A binder for this site on CG2811, a putative gamma-glutamylcyclotransferase from Drosophila melanogaster, faced a largely polar surface. Charged side chains and histidines lay among proline-containing loops, and covering such groups means compensating for the water they lose.

Target sequence: MAEKLRMAARVFVYGTLKRGEPNHHWLTKKENGQARFLGRGKTETKFPLVVGTRYNIPFLLARPGEGNHIEGEVYEVDETMLSKLDILEDYPDYYDREQQTILMEQNETIQCWLYLIRNFPDKMLAKELLISYHNTPERPYNEKSVRTVSARDDLSY

Starting minibinder, 93 residues: NDDEDDEIESEALEILEEALGGKGQEAEDPVLRTYIAGAYNLQLHYLFAKDALKLAEENGEDEEIIANLEEDLEMSAEMKDLWIQVAVDAANQ

In silico complex, binder last:
């Protein structure tokens, strides 16, 4: 049985895990397993993507058909990496994940896992609905080590 | 998974500490602490991207893989330079 050899999944990332974003190093750190960049793409289904909490965290909200086709990146990952991403997202207690169709820049479609939240205050839908997330000095992402309140408890901010 | 990750983490911290000239140590301002953490993470990204490209070249990976890693390295270099300067500027007020 050679279970250790197969790449486990494709993952679509739209937030802080993208290249040039503050958590991308999670995908490149060798102790986390393997991730191979496959390309840029966008969700075939529309979703609301917002920046929320006092920590400027990007959230994809589980309201399919609302918002925009979300731009992001696709990675092929092994089981170790998928487990680390589940830990990072506190899956399934905080973020959930589901398979979604991604339209790649080369116009092929592929099935990818993506992380989204299903349980959130309705007021989050009143925030600016993004096509693409970027960290900026004017709206800086606050990584966990600098937070004083759990982001989960700050969703109504 | 090995001591190479620890070495890269130590190198990133050393580079950031040198850039800040010691002004980031024991920083209490939340905004400054946020910028320092972000700059560190992007310096890490740059060093990991550099190592990944080096290994891919040594292993003779496909041209498409190499090109993607070169793009990541270029982007990471720009982003770490930006965020280190943001942190330095904030530290100097």
């Amino acid at each position: 049985m050679a279970e250790k050899l197969r790449m486990a999944a494709r993952v679509f990332v739209y937030g802080t895990l993208k290249r040039g974003e503050p958590n991308h190093h999670w995908l490149t750190k060798k102790e986390n397993g393997q991730a191979r960049f496959l390309g840029r793409g966008k969700t075939e289904t529309k979703f609301p993507l917002v920046v929320g909490t006092r920590y400027n965290i990007p959230f994809l909200l589980a309201r399919p058909g609302e918002g925009n086709h979300i731009e992001g990146e696709v990675y092929e990952v092994d089981e170790t990496m998928l487990s680390k991403l589940d830990i990072l997202e506190d899956y399934p207690d905080y973020y959930d994940r589901e398979q979604q169709t991604i339209l790649m820049e080369q116009n092929e479609t592929i099935q990818c896992w993506l992380y989204l939240i299903r349980n959130f205050p309705d007021k989050m839908l009143a925030k600016e609905l993004l096509i693409s997330y970027h960290n900026t000095p004017e709206r800086p992402y606050n990584e966990k080590s600098v937070r004083t309140v759990s982001a989960r408890d700050d969703l109504s901010y | 998974n090995d001591d190479e990750d620890d070495e890269i983490e130590s190198e990133a911290l050393e580079i950031l500490e040198e850039a800040l000239g010691g002004k980031g140590q024991e920083a209490e301002d939340p905004v400054l602490r946020t910028y320092i953490a972000g700059a560190y993470n992007l310096q890490l990204h740059y060093l990991f991207a550099k190592d990944a490209l080096k290994l891919a070249e040594e292993n003779g990976e496909d041209e498409e893989i190499i090109a993607n890693l070169e793009e990541d390295l270029e982007m990471s270099a720009e982003m770490k330079d930006l965020w280190i300067q943001v942190a330095v500027d904030a530290a100097n007020q």

All structures and outcomes here were predicted, and none was tested by experiment. Each mutant was compared with the parent sequence, meaning the best design up to that point. Residues belong to the binder unless assigned to the target.

## Mutant 1: position 1

Asn1 to Lys was computed to be favorable and was carried forward. At the binder's N-terminus, Asn1 had rested against target Lys30, whereas the lysine found no lasting partner. Asn41 gained contact with target Pro22, but the local contacts did not explain the improvement.

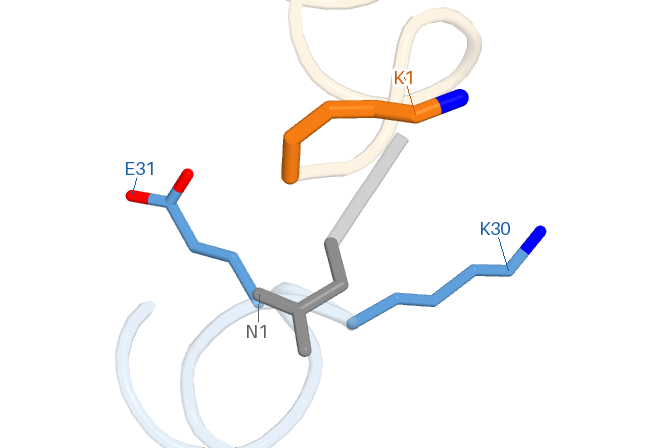
Asn1 to Lys near target Lys30 and Glu31, with the old side chain gray, the new one orange and target residues blue. Only one of the repeated predictions is pictured each time, with dashes for its possible hydrogen bonds; a bond that most other predictions lack is treated as absent in the text.

## Mutant 2: position 79

Met79 to Leu, in helix 3, was computed to be unfavorable. Both side chains met target Gly20, but Thr34 lost its hydrogen bond to target Asn142, and packing against target Pro22 and His25 diminished. Branched leucine may have fitted this loop less easily than flexible methionine.

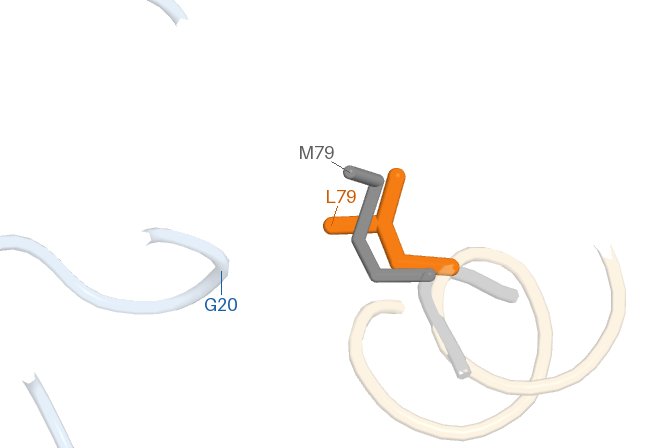
Met79 to Leu beside target Gly20.

## Mutant 3: positions 5, 34 and 79

Together, Asp5 to Glu, Thr34 to Gly and Met79 to Leu were computed to be strongly unfavorable. No reliable binding arrangement emerged. Glycine removed the side chain that had met target Pro140 and Asn142 and could have loosened helix 2, although its share of the damage was not isolated.

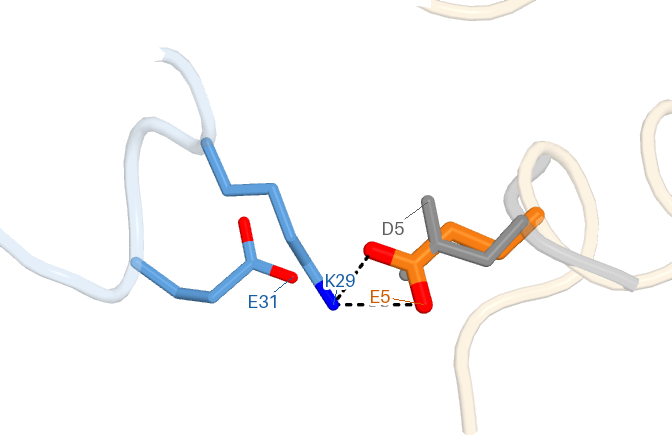
Asp5 to Glu near target Lys29 and Glu31, with the old binder overlaid on the new pose.

## Mutant 4: positions 44, 68 and 83

The computed effect of Leu44 to Gln, Asn68 to Phe and Trp83 to Tyr was strongly unfavorable. The original residues had touched target His25, Phe37 and the loop around Pro137, respectively. The binder now sat differently: Gln44 had no stable partner, Phe68 met target Val149 and Asp153, and Tyr83 reached target Ala62 and Arg118.

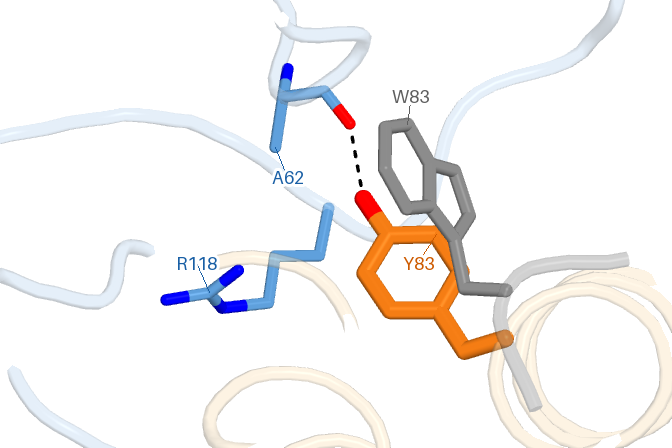
Trp83 to Tyr near target Ala62 and Arg118, with the old binder overlaid on the new pose.

## Mutant 5: positions 45 and 86

Pairing His45 to Gln with Val86 to Met was computed to be unfavorable. Gln45 kept histidine's contact with target His24, left target Arg19 and hydrogen-bonded to the target backbone at Gly20 and Glu21. Met86, like valine, touched target Pro137, but Tyr35 stopped packing there. The new hydrogen bonds perhaps failed to repay the lost packing.

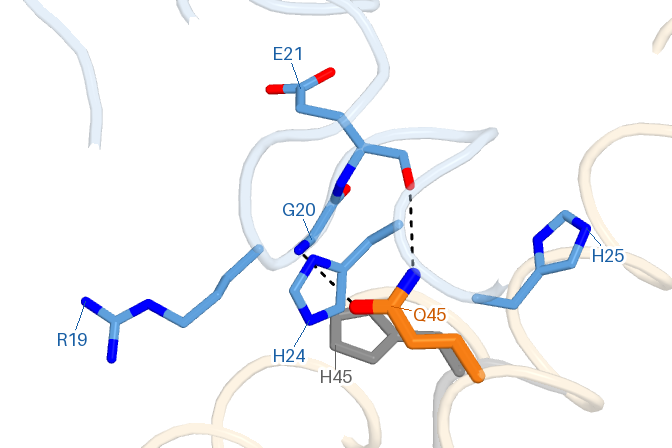
His45 to Gln among target Arg19, Gly20, Glu21, His24 and His25.

## Mutant 6: positions 44, 68 and 83

Leu44 to Lys, Asn68 to Phe and Trp83 to Tyr were computed to be highly unfavorable as a set. Lys44 traded target His25 for a salt bridge with target Glu143, Phe68 added contacts around target Phe37, and Tyr83 hydrogen-bonded to target Asn135 and Thr136. However, the binder shifted, and Glu4 and Asp5 lost polar interactions with target Lys30. Attractive local contacts apparently came at the expense of the overall fit.

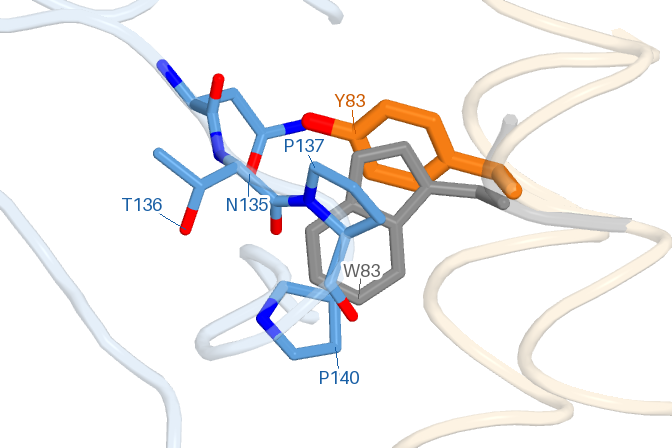
Trp83 to Tyr near target Asn135, Thr136, Pro137 and Pro140, with the old binder overlaid on the new pose.

## Mutant 7: position 33

Arg33 to Val was computed to be strongly unfavorable. The arginine had only grazed target Ser145 and Val146, yet the mutant could not be placed reliably. Those contacts did not account for so large an effect; lost charge or valine's weak preference for helices might have contributed.

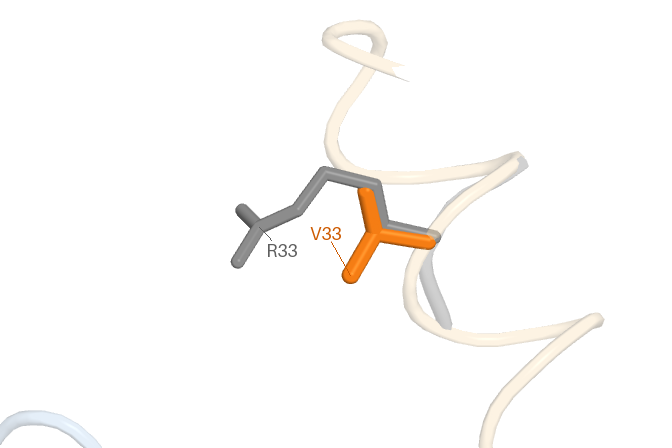
Arg33 to Val, with the old binder overlaid on the new pose and no target residue near enough to draw.

## Mutant 8: position 71

For Glu71 to Tyr, the computed result was highly unfavorable. From helix 3, the glutamate had formed salt bridges with target Arg19 and Arg40. With a bulky, neutral ring there, the binder's position became uncertain, suggesting that this basic patch needed a negative partner.

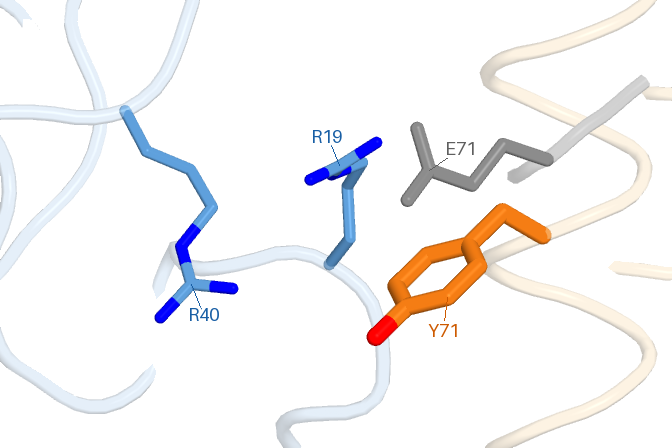
Glu71 to Tyr with target Arg19 and Arg40.

## Mutant 9: positions 5 and 75

Asp5 to Glu with Met75 to Ile was computed to be unfavorable. The longer acid kept its hydrogen bond to the backbone of target Glu31 but left target Lys29 and Lys30, while Glu9 lost its salt bridge to target Lys29. Ile75 retained target Arg19 but not Gly20. A poorer fit of helix 1 was a plausible cause.

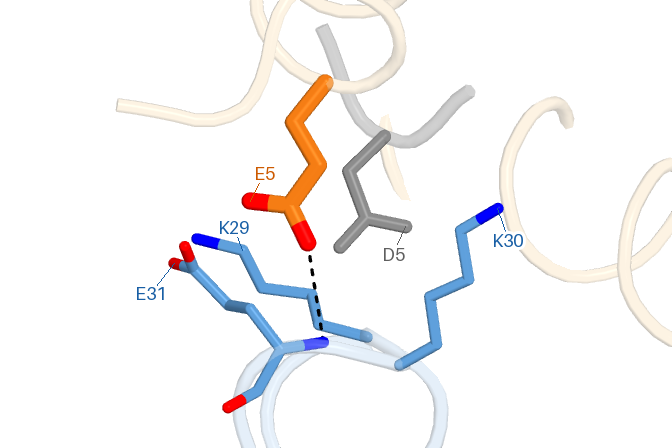
Asp5 to Glu beside target Lys29, Lys30 and Glu31.

## Mutant 10: positions 45 and 72

His45 to Gly and Asp72 to Glu were computed to be favorable, and both entered the parent sequence. Glycine gave up histidine's packing against target Arg19 and His24 and merely brushed target His25. Glu72 kept the contact with target Arg19 and added a hydrogen bond to target His24. Removing the ring may have let the acid approach.

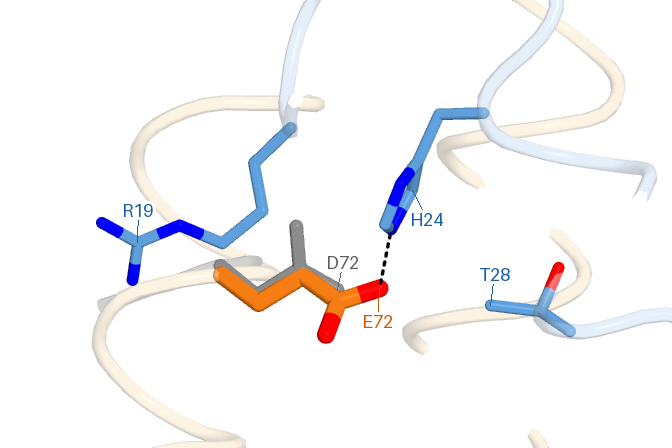
Asp72 to Glu with target Arg19, His24 and Thr28.

## Mutant 11: positions 42 and 75

Leu42 to Tyr plus Met75 to Ile was computed to be about neutral and was not kept. Tyr42 preserved leucine's packing against target Gly20 and Pro22, adding hydrogen bonds to target Asn135 and the Gly20 backbone. Ile75 still met target Arg19. Packing lost by Asn41 and Phe48 may have offset the gains.

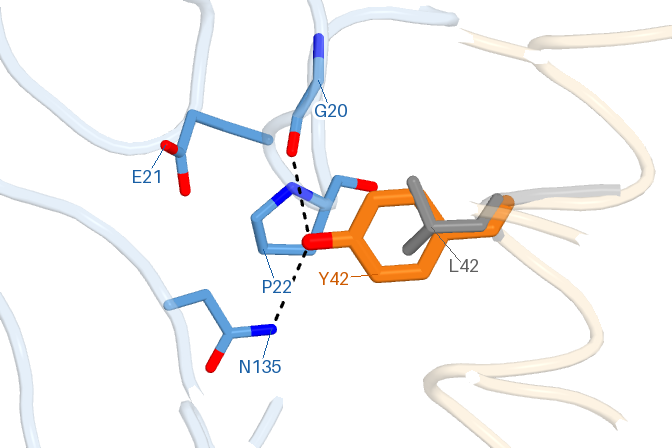
Leu42 to Tyr among target Gly20, Glu21, Pro22 and Asn135.

## Mutant 12: positions 41 and 65

Combining Asn41 to Lys with Ile65 to Tyr was computed to be slightly unfavorable. Lys41 exchanged asparagine's hydrogen bonds to target His25 and Glu143 for bonding to target Asn23. Tyr65 lay against target Arg36, which isoleucine had scarcely reached, but that seemingly did not make up the difference.

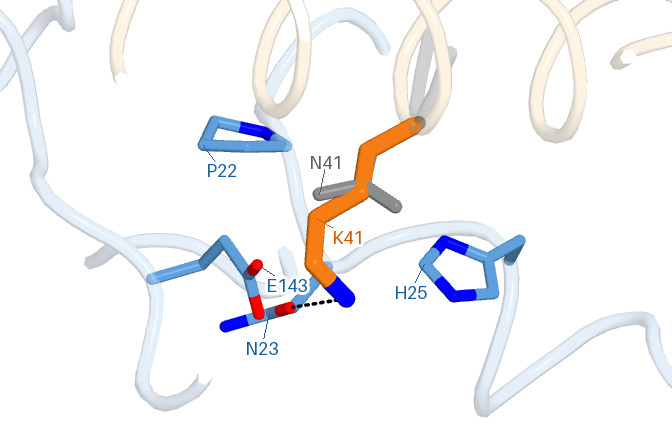
Asn41 to Lys among target Pro22, Asn23, His25 and Glu143.

## Mutant 13: positions 34, 42 and 75

The mutations Thr34 to Gln, Leu42 to Ser and Met75 to Tyr were computed to be unfavorable. Gln34 preserved the contacts with target Pro140 and Asn142, and Tyr75 touched target Gly20 as well as Arg19. Small, polar Ser42 no longer covered target Gly20 and Pro22, a possible cost alongside Glu4's lost salt bridge with target Lys30.

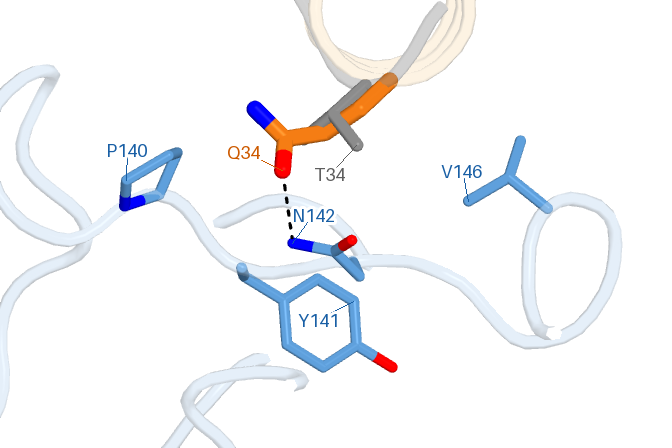
Thr34 to Gln near target Pro140, Tyr141, Asn142 and Val146.

## Mutant 14: positions 45, 72 and 75

Gly45 to Asn, Glu72 to Asp and Met75 to Ile were computed to be slightly favorable, and all were carried forward. Where glycine had offered little, Asn45 lay against target His24 and His25 and hydrogen-bonded to the target backbone at Glu21 and His25. The restored Asp72 kept the bond to target His24, so that bond did not require the longer acid. Ile75 stayed against target Arg19. Asn45 was a plausible, though unisolated, source of the gain.

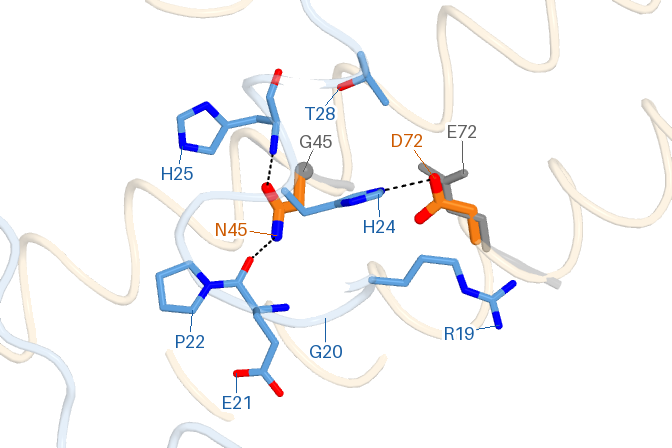
Glu72 to Asp and Gly45 to Asn near target Arg19, Glu21, His24 and His25.

## Mutant 15: positions 33, 41 and 72

With Arg33 to Leu, Asn41 to Trp and Asp72 to Gly, the computed outcome was strongly unfavorable. No dependable complex was predicted. The mutations removed side chains that had hydrogen-bonded to target His24, His25 and Glu143 and again replaced Arg33, leaving several possible causes.

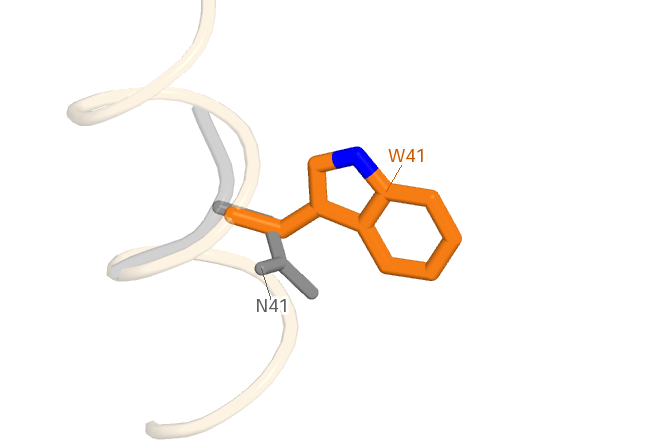
Asn41 to Trp, with the old binder overlaid on the new pose and no target residue near enough to draw.

## Mutant 16: positions 37, 41 and 51

Ala37 to Ser, Asn41 to Leu and Asp51 to Tyr were computed to make little difference, and the parent sequence stood. Ser37 only skimmed target Glu143, where alanine had packed, and Tyr51 gave up the salt bridge to target Lys30. Leu41 replaced hydrogen bonds to target His25 and Glu143 with packing, which may have compensated.

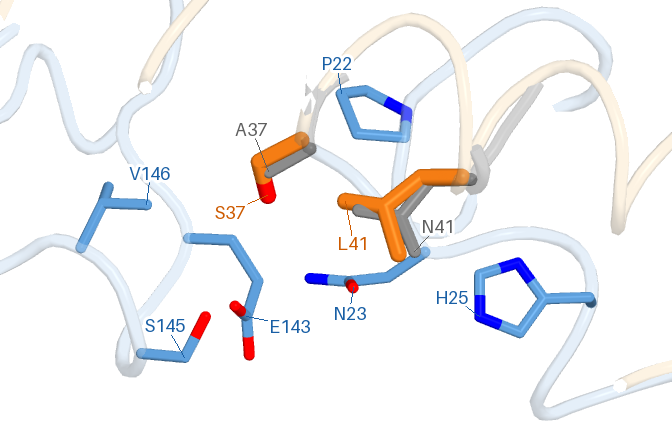
Asn41 to Leu and Ala37 to Ser near target Pro22, His25, Glu143, Ser145 and Val146.

## What the predictions favored

Mutant 14 was the best overall, computed to be far more favorable than the start. Its net mutations were Asn1 to Lys, His45 to Asn and Met75 to Ile.

Final sequence: KDDEDDEIESEALEILEEALGGKGQEAEDPVLRTYIAGAYNLQLNYLFAKDALKLAEENGEDEEIIANLEEDLEISAEMKDLWIQVAVDAANQ

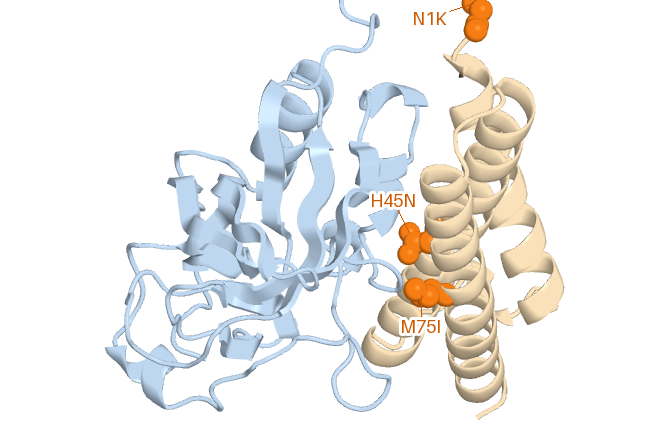
The final complex, with the target pale blue, the binder pale orange and side chains that differ from the start as orange spheres.

The predictions favored acids facing the target's basic patches. Glu71 paired with target Arg19 and Arg40, with Asp or Glu at 72 reaching target His24. Glu4, Asp5, Glu9 and Asp51 met target Lys29 and Lys30, although Asp51 was replaceable in one combination.

At the center, the preferred designs had Asn or Gly at 45, with Leu42 and Leu44 covering target Gly20 and His25. Position 41 accommodated hydrogen-bonding Asn or, alongside other mutations, nonpolar Leu, and position 75 accepted Met or Ile. Thr34, Tyr35, Trp83 and Val86 covered the target loop from Asn135 to Asn142, setting aromatic rings against its prolines.

Single mutations favored Lys at 1 and argued against Val at 33, Tyr at 71 and Leu at 79. Combined mutations cautioned, less specifically, against lengthening Asp5, placing glycine at 34 or 72, shrinking Leu42, or replacing Leu44, Asn68 and Trp83 together. Extra hydrogen bonds alone did not ensure better predicted binding, particularly when established contacts were displaced.